The target is a four-helix bundle protein from cyanobacteria: MLDEQGLKQKTRCFAIQAIRLVEALPHGLPADELGRQFLRCATTLGIFCRHTCWRSPQARLQQLHDTVYVAEECLYWLELLSESGFLPNSKVEIVVVDITEILAYCFQEIHHLDRSTAVDQVSDVVPHVDPRHR

The starting design is an 83-residue minibinder: MDSEELKEEAKKKLFKYIQEVRKARKGAKDGKKDLIEQLEKIIYELTSLYDSLSDDDEDIFRLLRIALRLIKRMVNQLKKRQQ

This is the structural model for those sequences.
Amino acid sequence: MLDEQGLKQKTRCFAIQAIRLVEALPHGLPADELGRQFLRCATTLGIFCRHTCWRSPQARLQQLHDTVYVAEECLYWLELLSESGFLPNSKVEIVVVDITEILAYCFQEIHHLDRSTAVDQVSDVVPHVDPRHR
Amino acid sequence: MDSEELKEEAKKKLFKYIQEVRKARKGAKDGKKDLIEQLEKIIYELTSLYDSLSDDDEDIFRLLRIALRLIKRMVNQLKKRQQ
């Protein structure tokens, strides 16, 4: 499992791989436009992953979900590039490995933060009411 | 189980399954026939969770969609290598 430093390295490697994939695209529309969209989201993913460090728990949770959103966009553009025939599936799978590791980190941290938030709510109270009876 | 409890259970399963997929990818090295069956069971379970959620919570639906996309893609790649 990645730690914070490993996440930073992985997202940098992913962004560099995205640059290499875009360089390999055939020239012309629509491949040029799909390449621009993919490169934008891949580099945004790197920036967002750095923002998950050094935040309050609630802000970090929101940033992690935003990071997952950007990762989903990256996969969408990669899927279009592969299905359109602009990139061979083997090159796409290399970067999907990196996205899998980034998402595994995000899912771990979301799961961890959700448990921490639930514990804080319980300690204050009023009888715990089963949510099914609201 | 209400909507929020279903979402928390789905997050727990997503975390568990992504870790299993990550470990399987590192260990498999293109050799394990039972890996495809394991991943297909995970796809079935996550699809059932996706279909059982009635809420428009974009966050949990996004987590489920991306996990399903990754795992289905891995299954397809493993099947191509076996052919």
């Amino acid at each position: 499992m990645l730690d914070e430093q490993g996440l930073k390295q992985k997202t940098r490697c992913f962004a560099i791989q995205a640059i290499r994939l875009v360089e390999a695209l055939p020239h012309g529309l629509p491949a040029d436009e799909l390449g621009r969209q993919f490169l934008r989201c891949a580099t945004t993913l790197g920036i967002f992953c750095r923002h998950t460090c050094w935040r309050s728990p609630q802000a970090r949770l929101q940033q992690l979900h935003d990071t997952v959103y950007v990762a989903e966009e990256c996969l969408y553009w990669l899927e279009l590039l592969s299905e359109s025939g602009f990139l061979p599936n083997s090159k796409v799978e290399i970067v999907v490995v990196d996205i899998t590791e980034i998402l595994a980190y995000c899912f771990q941290e979301i799961h961890h933060l959700d448990r921490s938030t639930a514990v804080d709510q319980v300690s204050d109270v009023v009888p715990h009411v089963d949510p099914r009876h609201r | 189980m209400d909507s929020e409890e279903l979402k928390e259970e789905a997050k727990k399963k997503l975390f568990k399954y992504i870790q299993e997929v990550r470990k399987a990818r590192k260990g498999a090295k293109d050799g394990k026939k039972d890996l495809i069956e394991q991943l297909e069971k995970i796809i079935y379970e996550l699809t059932s969770l996706y279909d059982s959620l009635s809420d428009d919570d974009e966050d949990i639906f996004r987590l489920l969609r991306i996990a399903l996309r990754l795992i289905k893609r891995m299954v397809n790649q493993l099947k191509k290598r076996q052919q």

The binder lays helices 1 and 3 against a helical face of the target. Target Val68, Leu75, Leu103, Ala104 and Phe107 form a hydrophobic centre, bordered by acidic Glu72, Glu79, Glu93, Glu101 and Asp114. All structures and shifts in binding described here are computed, and none has been measured.

Each variant is built from the best design so far, called the parent sequence. The first carries L70F, and its predicted affinity is far lower. Binder Leu70, on helix 3, rests against target Leu75, but with phenylalanine no reliable binding arrangement emerges. The rigid ring may be too bulky here.

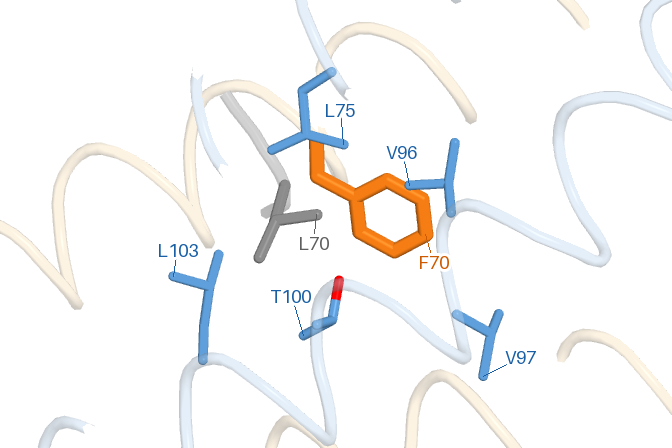
L70F with target Leu75, Val96, Val97, Thr100 and Leu103; close-ups show the old side chain in gray, the new in orange and target residues in blue. In every panel, a dashed line is a polar contact in that particular model; some don't hold up in repeat predictions, and the text doesn't count them.

L14A, on helix 1, comes out ahead in the prediction. Alanine still touches target Phe107, as leucine did. Binder Phe15 now reaches that ring too, and binder Gln19 hydrogen-bonds to the backbone of target Ala104, suggesting that the smaller side chain lets the helix settle closer. L14A enters the parent sequence.

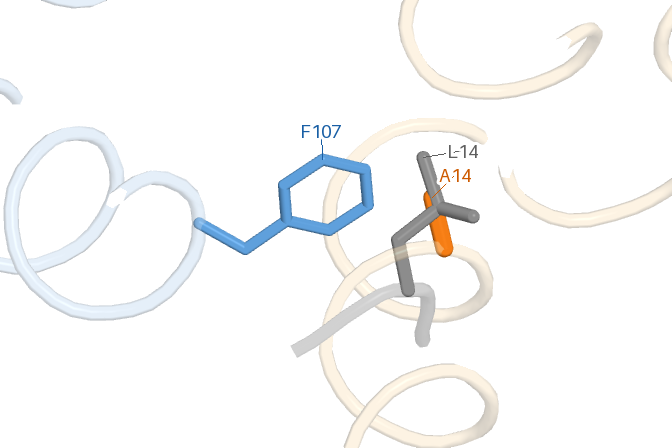
L14A beside target Phe107.

With R22Y, R69E and R73N together, predicted affinity is much lower. The three arginines formed salt bridges to target Glu101, Glu79 and Glu93, respectively. The variant cannot be placed with confidence, plausibly because it gives up so much complementary charge, though no single change can be blamed.

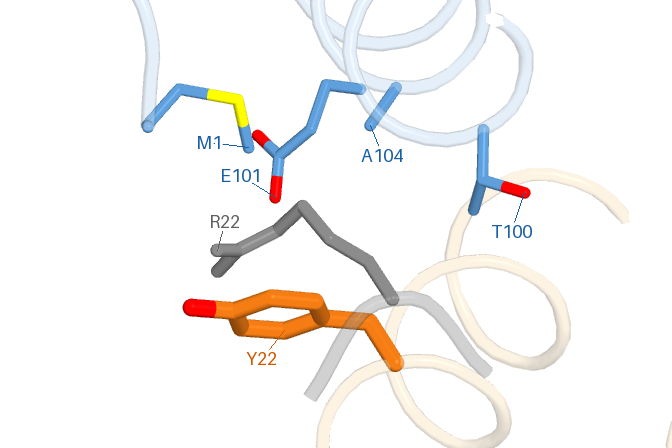
R22Y, laid onto the parent's pose, with target Met1, Thr100, Glu101 and Ala104.

R62H falls far behind in the prediction. Binder Arg62, on helix 3, lies against target Val68 and Tyr69. Histidine is shorter and mostly uncharged, so it may not cover the same surface, but the modelled complex is too uncertain to show this.

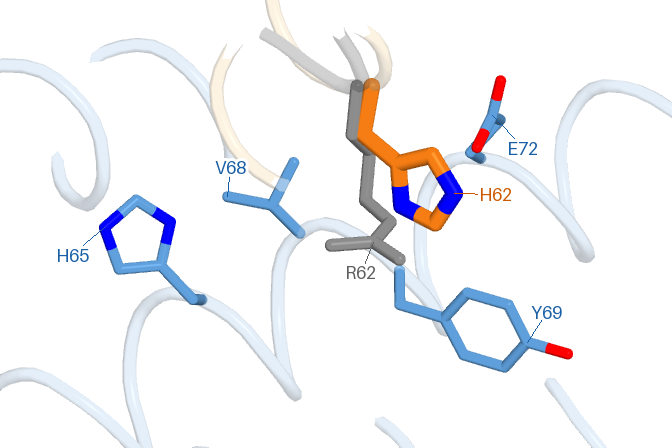
R62H, laid onto the parent's pose, with target His65, Val68, Tyr69 and Glu72.

Pairing F15Y with R62H also gives far lower predicted affinity. In the parent sequence, Phe15 meets target Phe107 and Gln108; the variant has no dependable pose. Because R62H alone produces a large drop, this says little about the tyrosine.

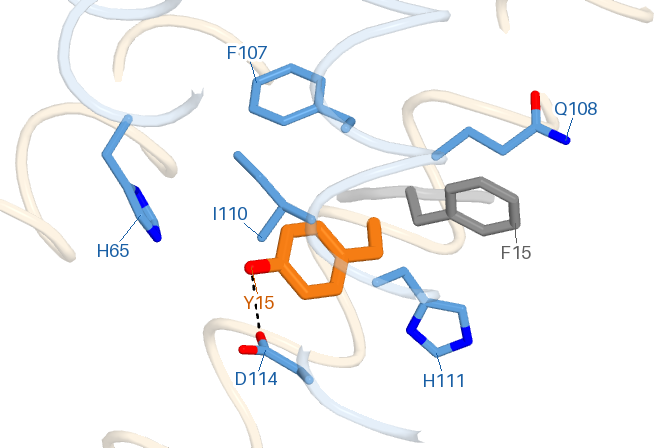
F15Y among target Phe107, Gln108, Ile110, His111 and Asp114.

A variant with K11E, F15L and L63A comes out far behind in the prediction. Binder Lys11 paired with target Asp114, which glutamate would be expected to repel. Binder Phe15 and Leu63 both touched target Phe107, and smaller side chains could leave it poorly covered. No trustworthy structure emerges, and the three effects cannot be separated.

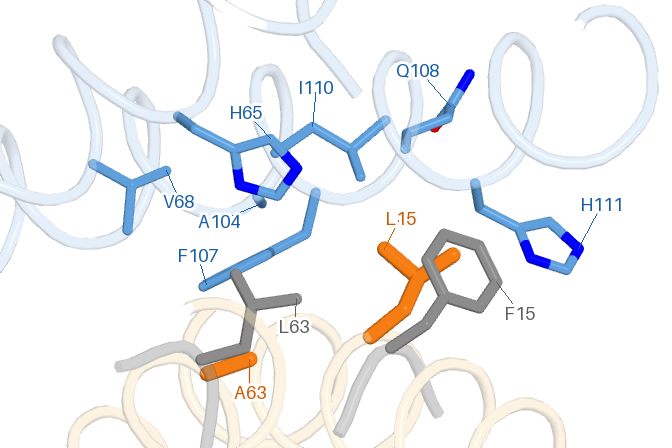
F15L and L63A with target His65, Val68, Phe107, Gln108 and neighbours.

Predicted affinity is far lower for F15H with R62F. One change puts a more polar ring by target Phe107, while the other replaces the flexible, charged chain lying on target Val68 and Tyr69 with a rigid ring. Either could explain why the variant finds no clear seat.

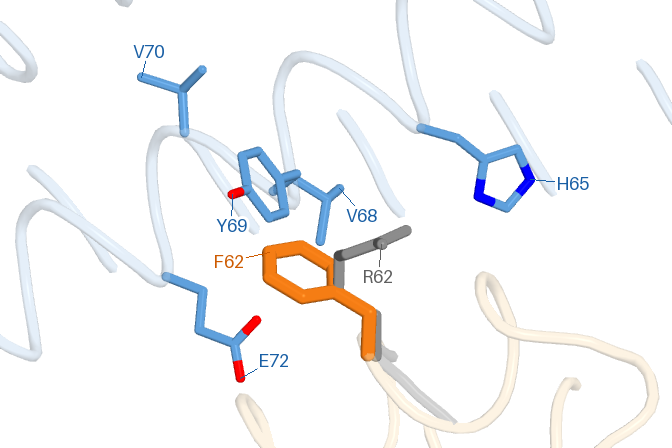
R62F, laid onto the parent's pose, with target His65, Val68, Tyr69, Val70 and Glu72.

A14N lowers predicted affinity. Where alanine touched target Phe107, asparagine makes no lasting contact, and the binder sits differently. A polar amide is probably a poor match for this close, hydrophobic spot.

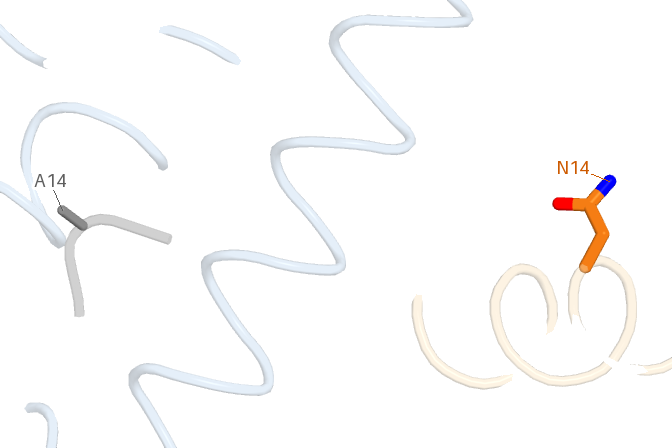
A14N, with the old binder laid onto the new pose and no target residue near enough to draw.

The combination of E8D, F15Y and D59E has higher predicted affinity. Binder Tyr15 keeps target Phe107, exchanges Gln108 for Ile110 and His111, and hydrogen-bonds to Asp114. Binder position 8 still has no steady partner, position 59 still meets target His65, and binder Arg22 gains contact with target Ala104. The contacts shift most around the tyrosine, but its contribution is not isolated. All three changes are carried forward.

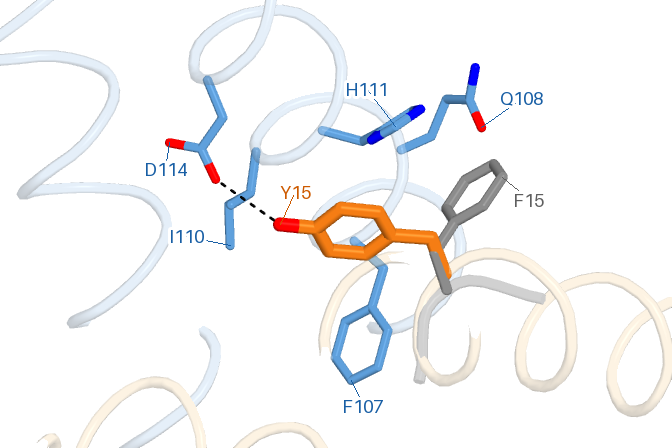
F15Y with target Phe107, Gln108, Ile110, His111 and Asp114.

On its own, R69E lands far behind the parent sequence in the prediction. Binder Arg69 leans on target Leu75 and forms a salt bridge with Glu79. With glutamate there is no convincing pose, probably because attraction to this acidic patch turns into repulsion.

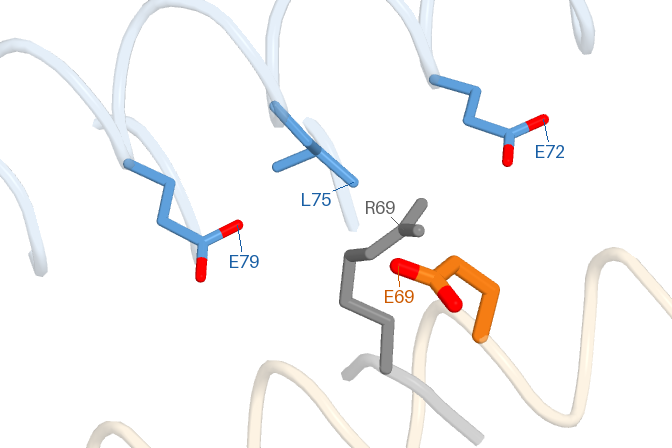
R69E near target Glu72, Leu75 and Glu79.

For L70G, predicted affinity is much lower. Leucine spanned target Leu75 and Thr100, whereas glycine only grazes Leu75 and the binder shifts position. Glycine removes hydrophobic surface and tends to destabilize helices. Together with L70F, this suggests that the position needs a medium-sized side chain.

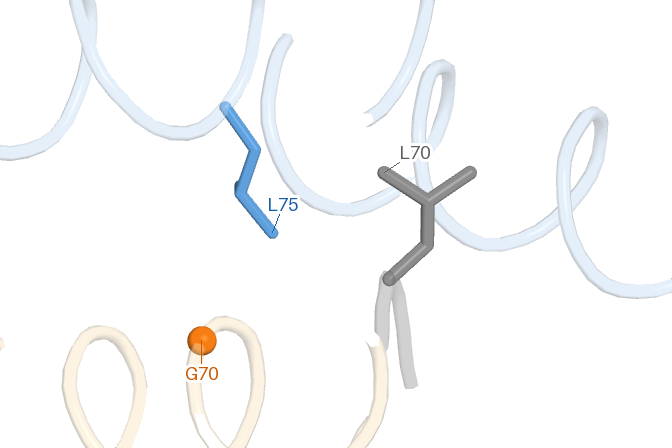
L70G beside target Leu75, with the old binder laid onto the new pose.

V21L and R25V, a turn apart on helix 1, together come out ahead in the prediction. Binder Leu21 rests on target Thr100, which valine scarcely reached. Binder position 25 gives up Thr100 and a salt bridge to target Glu93, meeting target Val97 instead. Elsewhere, binder Gln77 gains a hydrogen bond to Glu93, while binder Arg22 and Arg73 lose bridges to target Glu101 and Glu93. Better nonpolar packing seems to outweigh the lost charge pairs, and both changes join the parent sequence.

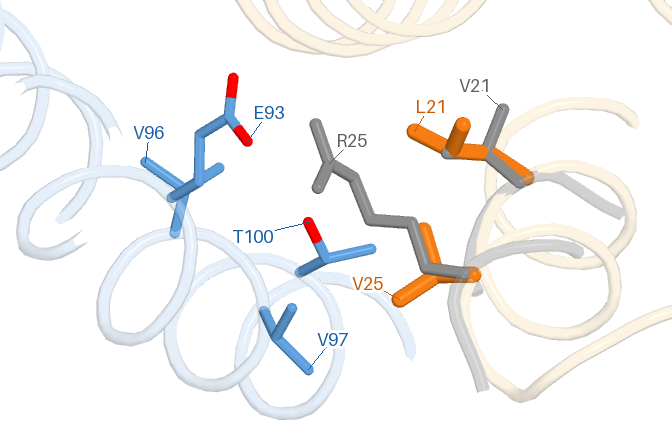
V21L and R25V with target Glu93, Val96, Val97 and Thr100.

Combining A14N with R73N makes predicted affinity far lower. Binder Arg73 bridged to target Glu79 and lay on Val96, and asparagine has neither its charge nor its reach. The pose becomes uncertain. A14N alone cost less, which hints that the arginine matters, although that comparison used an earlier parent sequence.

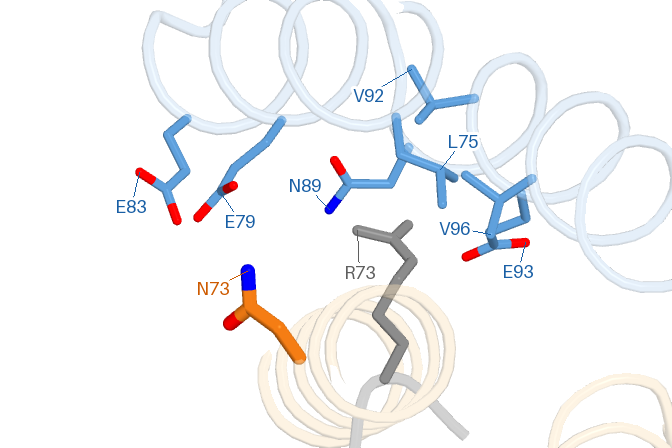
R73N with target Glu79, Asn89, Glu93, Val96 and neighbours.

Predicted affinity is higher with L63M, on helix 3. Methionine keeps leucine's contacts with target His65 and Phe107 and trades Val68 for Ile110. Binder Arg73 regains its bridge to target Glu93, while binder Ile66 loses touch with Phe107. The longer, unbranched chain may follow this hydrophobic surface better, and the change is kept.

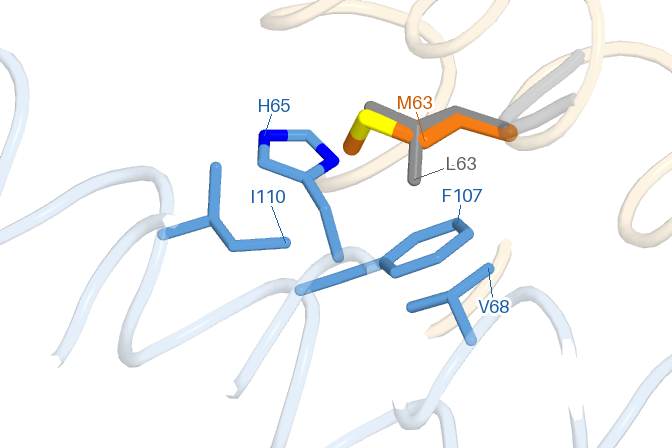
L63M among target His65, Val68, Phe107 and Ile110.

R73F with Q77R comes out behind in the prediction. Binder Phe73 meets target Glu79, Val92 and Val96 but cannot keep arginine's bridges to Glu79 and Glu93. Binder Arg77 pairs with Glu93, which glutamine only touched, and binder Arg81 joins it. Meanwhile, binder Arg69 loses its packing against target Leu75 and Glu79 and its bridge to Glu83. The new pairs apparently fail to repay these losses.

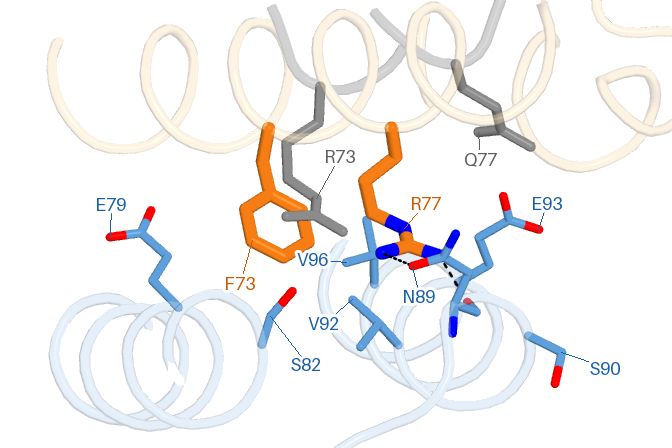
R73F and Q77R with target Glu79, Asn89, Val92, Glu93 and Val96.

The variant carrying K11E, L70Q and Q77L has lower predicted affinity. Binder Glu11 hydrogen-bonds to target His111 but puts a negative charge beside Asp114, lysine's former partner. Binder Gln70 keeps target Leu75, adds Leu103, and hydrogen-bonds to Thr100 and the Val96 backbone. Binder Leu77 adds contact with Val96, while binder Arg69 loses the same contacts as in the previous variant. Repulsion and the cost of burying an amide may outweigh the gains, so new hydrogen bonds need not mean tighter predicted binding.

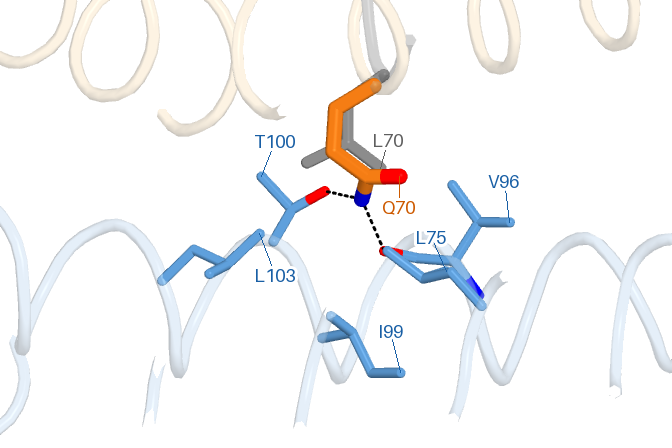
L70Q with target Leu75, Val96, Ile99, Thr100 and Leu103.

The best design carries E8D, L14A, F15Y, V21L, R25V, D59E and L63M. Its interface is modelled with confidence, and its predicted affinity is far higher than the starting design's.

Its sequence is: MDSEELKDEAKKKAYKYIQELRKAVKGAKDGKKDLIEQLEKIIYELTSLYDSLSDDDEEIFRMLRIALRLIKRMVNQLKKRQQ

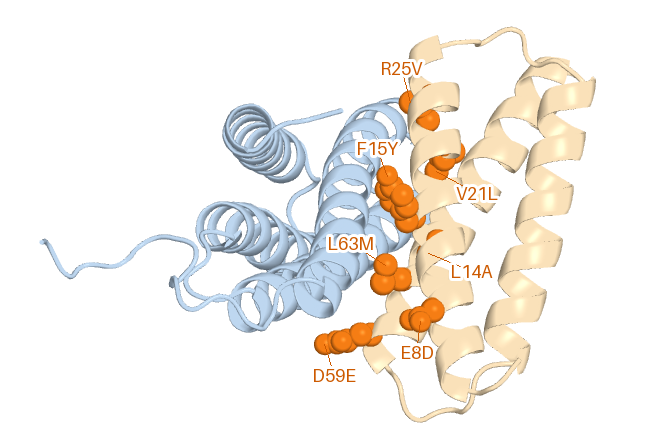
The final complex, with the target pale blue, the binder pale orange and side chains that differ from the start as orange spheres.

Against this target, the predictions favor a closely fitted hydrophobic centre flanked by positive charge. Around target Phe107, they favor a small alanine at binder position 14 and a flexible methionine at 63, alongside Ile18 and an aromatic ring at 15. Binder Ile66 and a medium-sized Leu70 cover target Leu75, while binder Leu21 and Val25, favored as a pair, cover target Thr100 and Val97.

At the border, binder Arg62 and Arg65 face target Glu72, binder Arg69 and Arg73 engage target Glu79, Glu83 and Glu93, and binder Lys11 meets target Asp114. Single changes support the arginines at 62 and 69 most directly. The predictions argue against acidic side chains facing this border, histidine at binder position 62, asparagine at 14, and either a bulky ring or glycine at 70.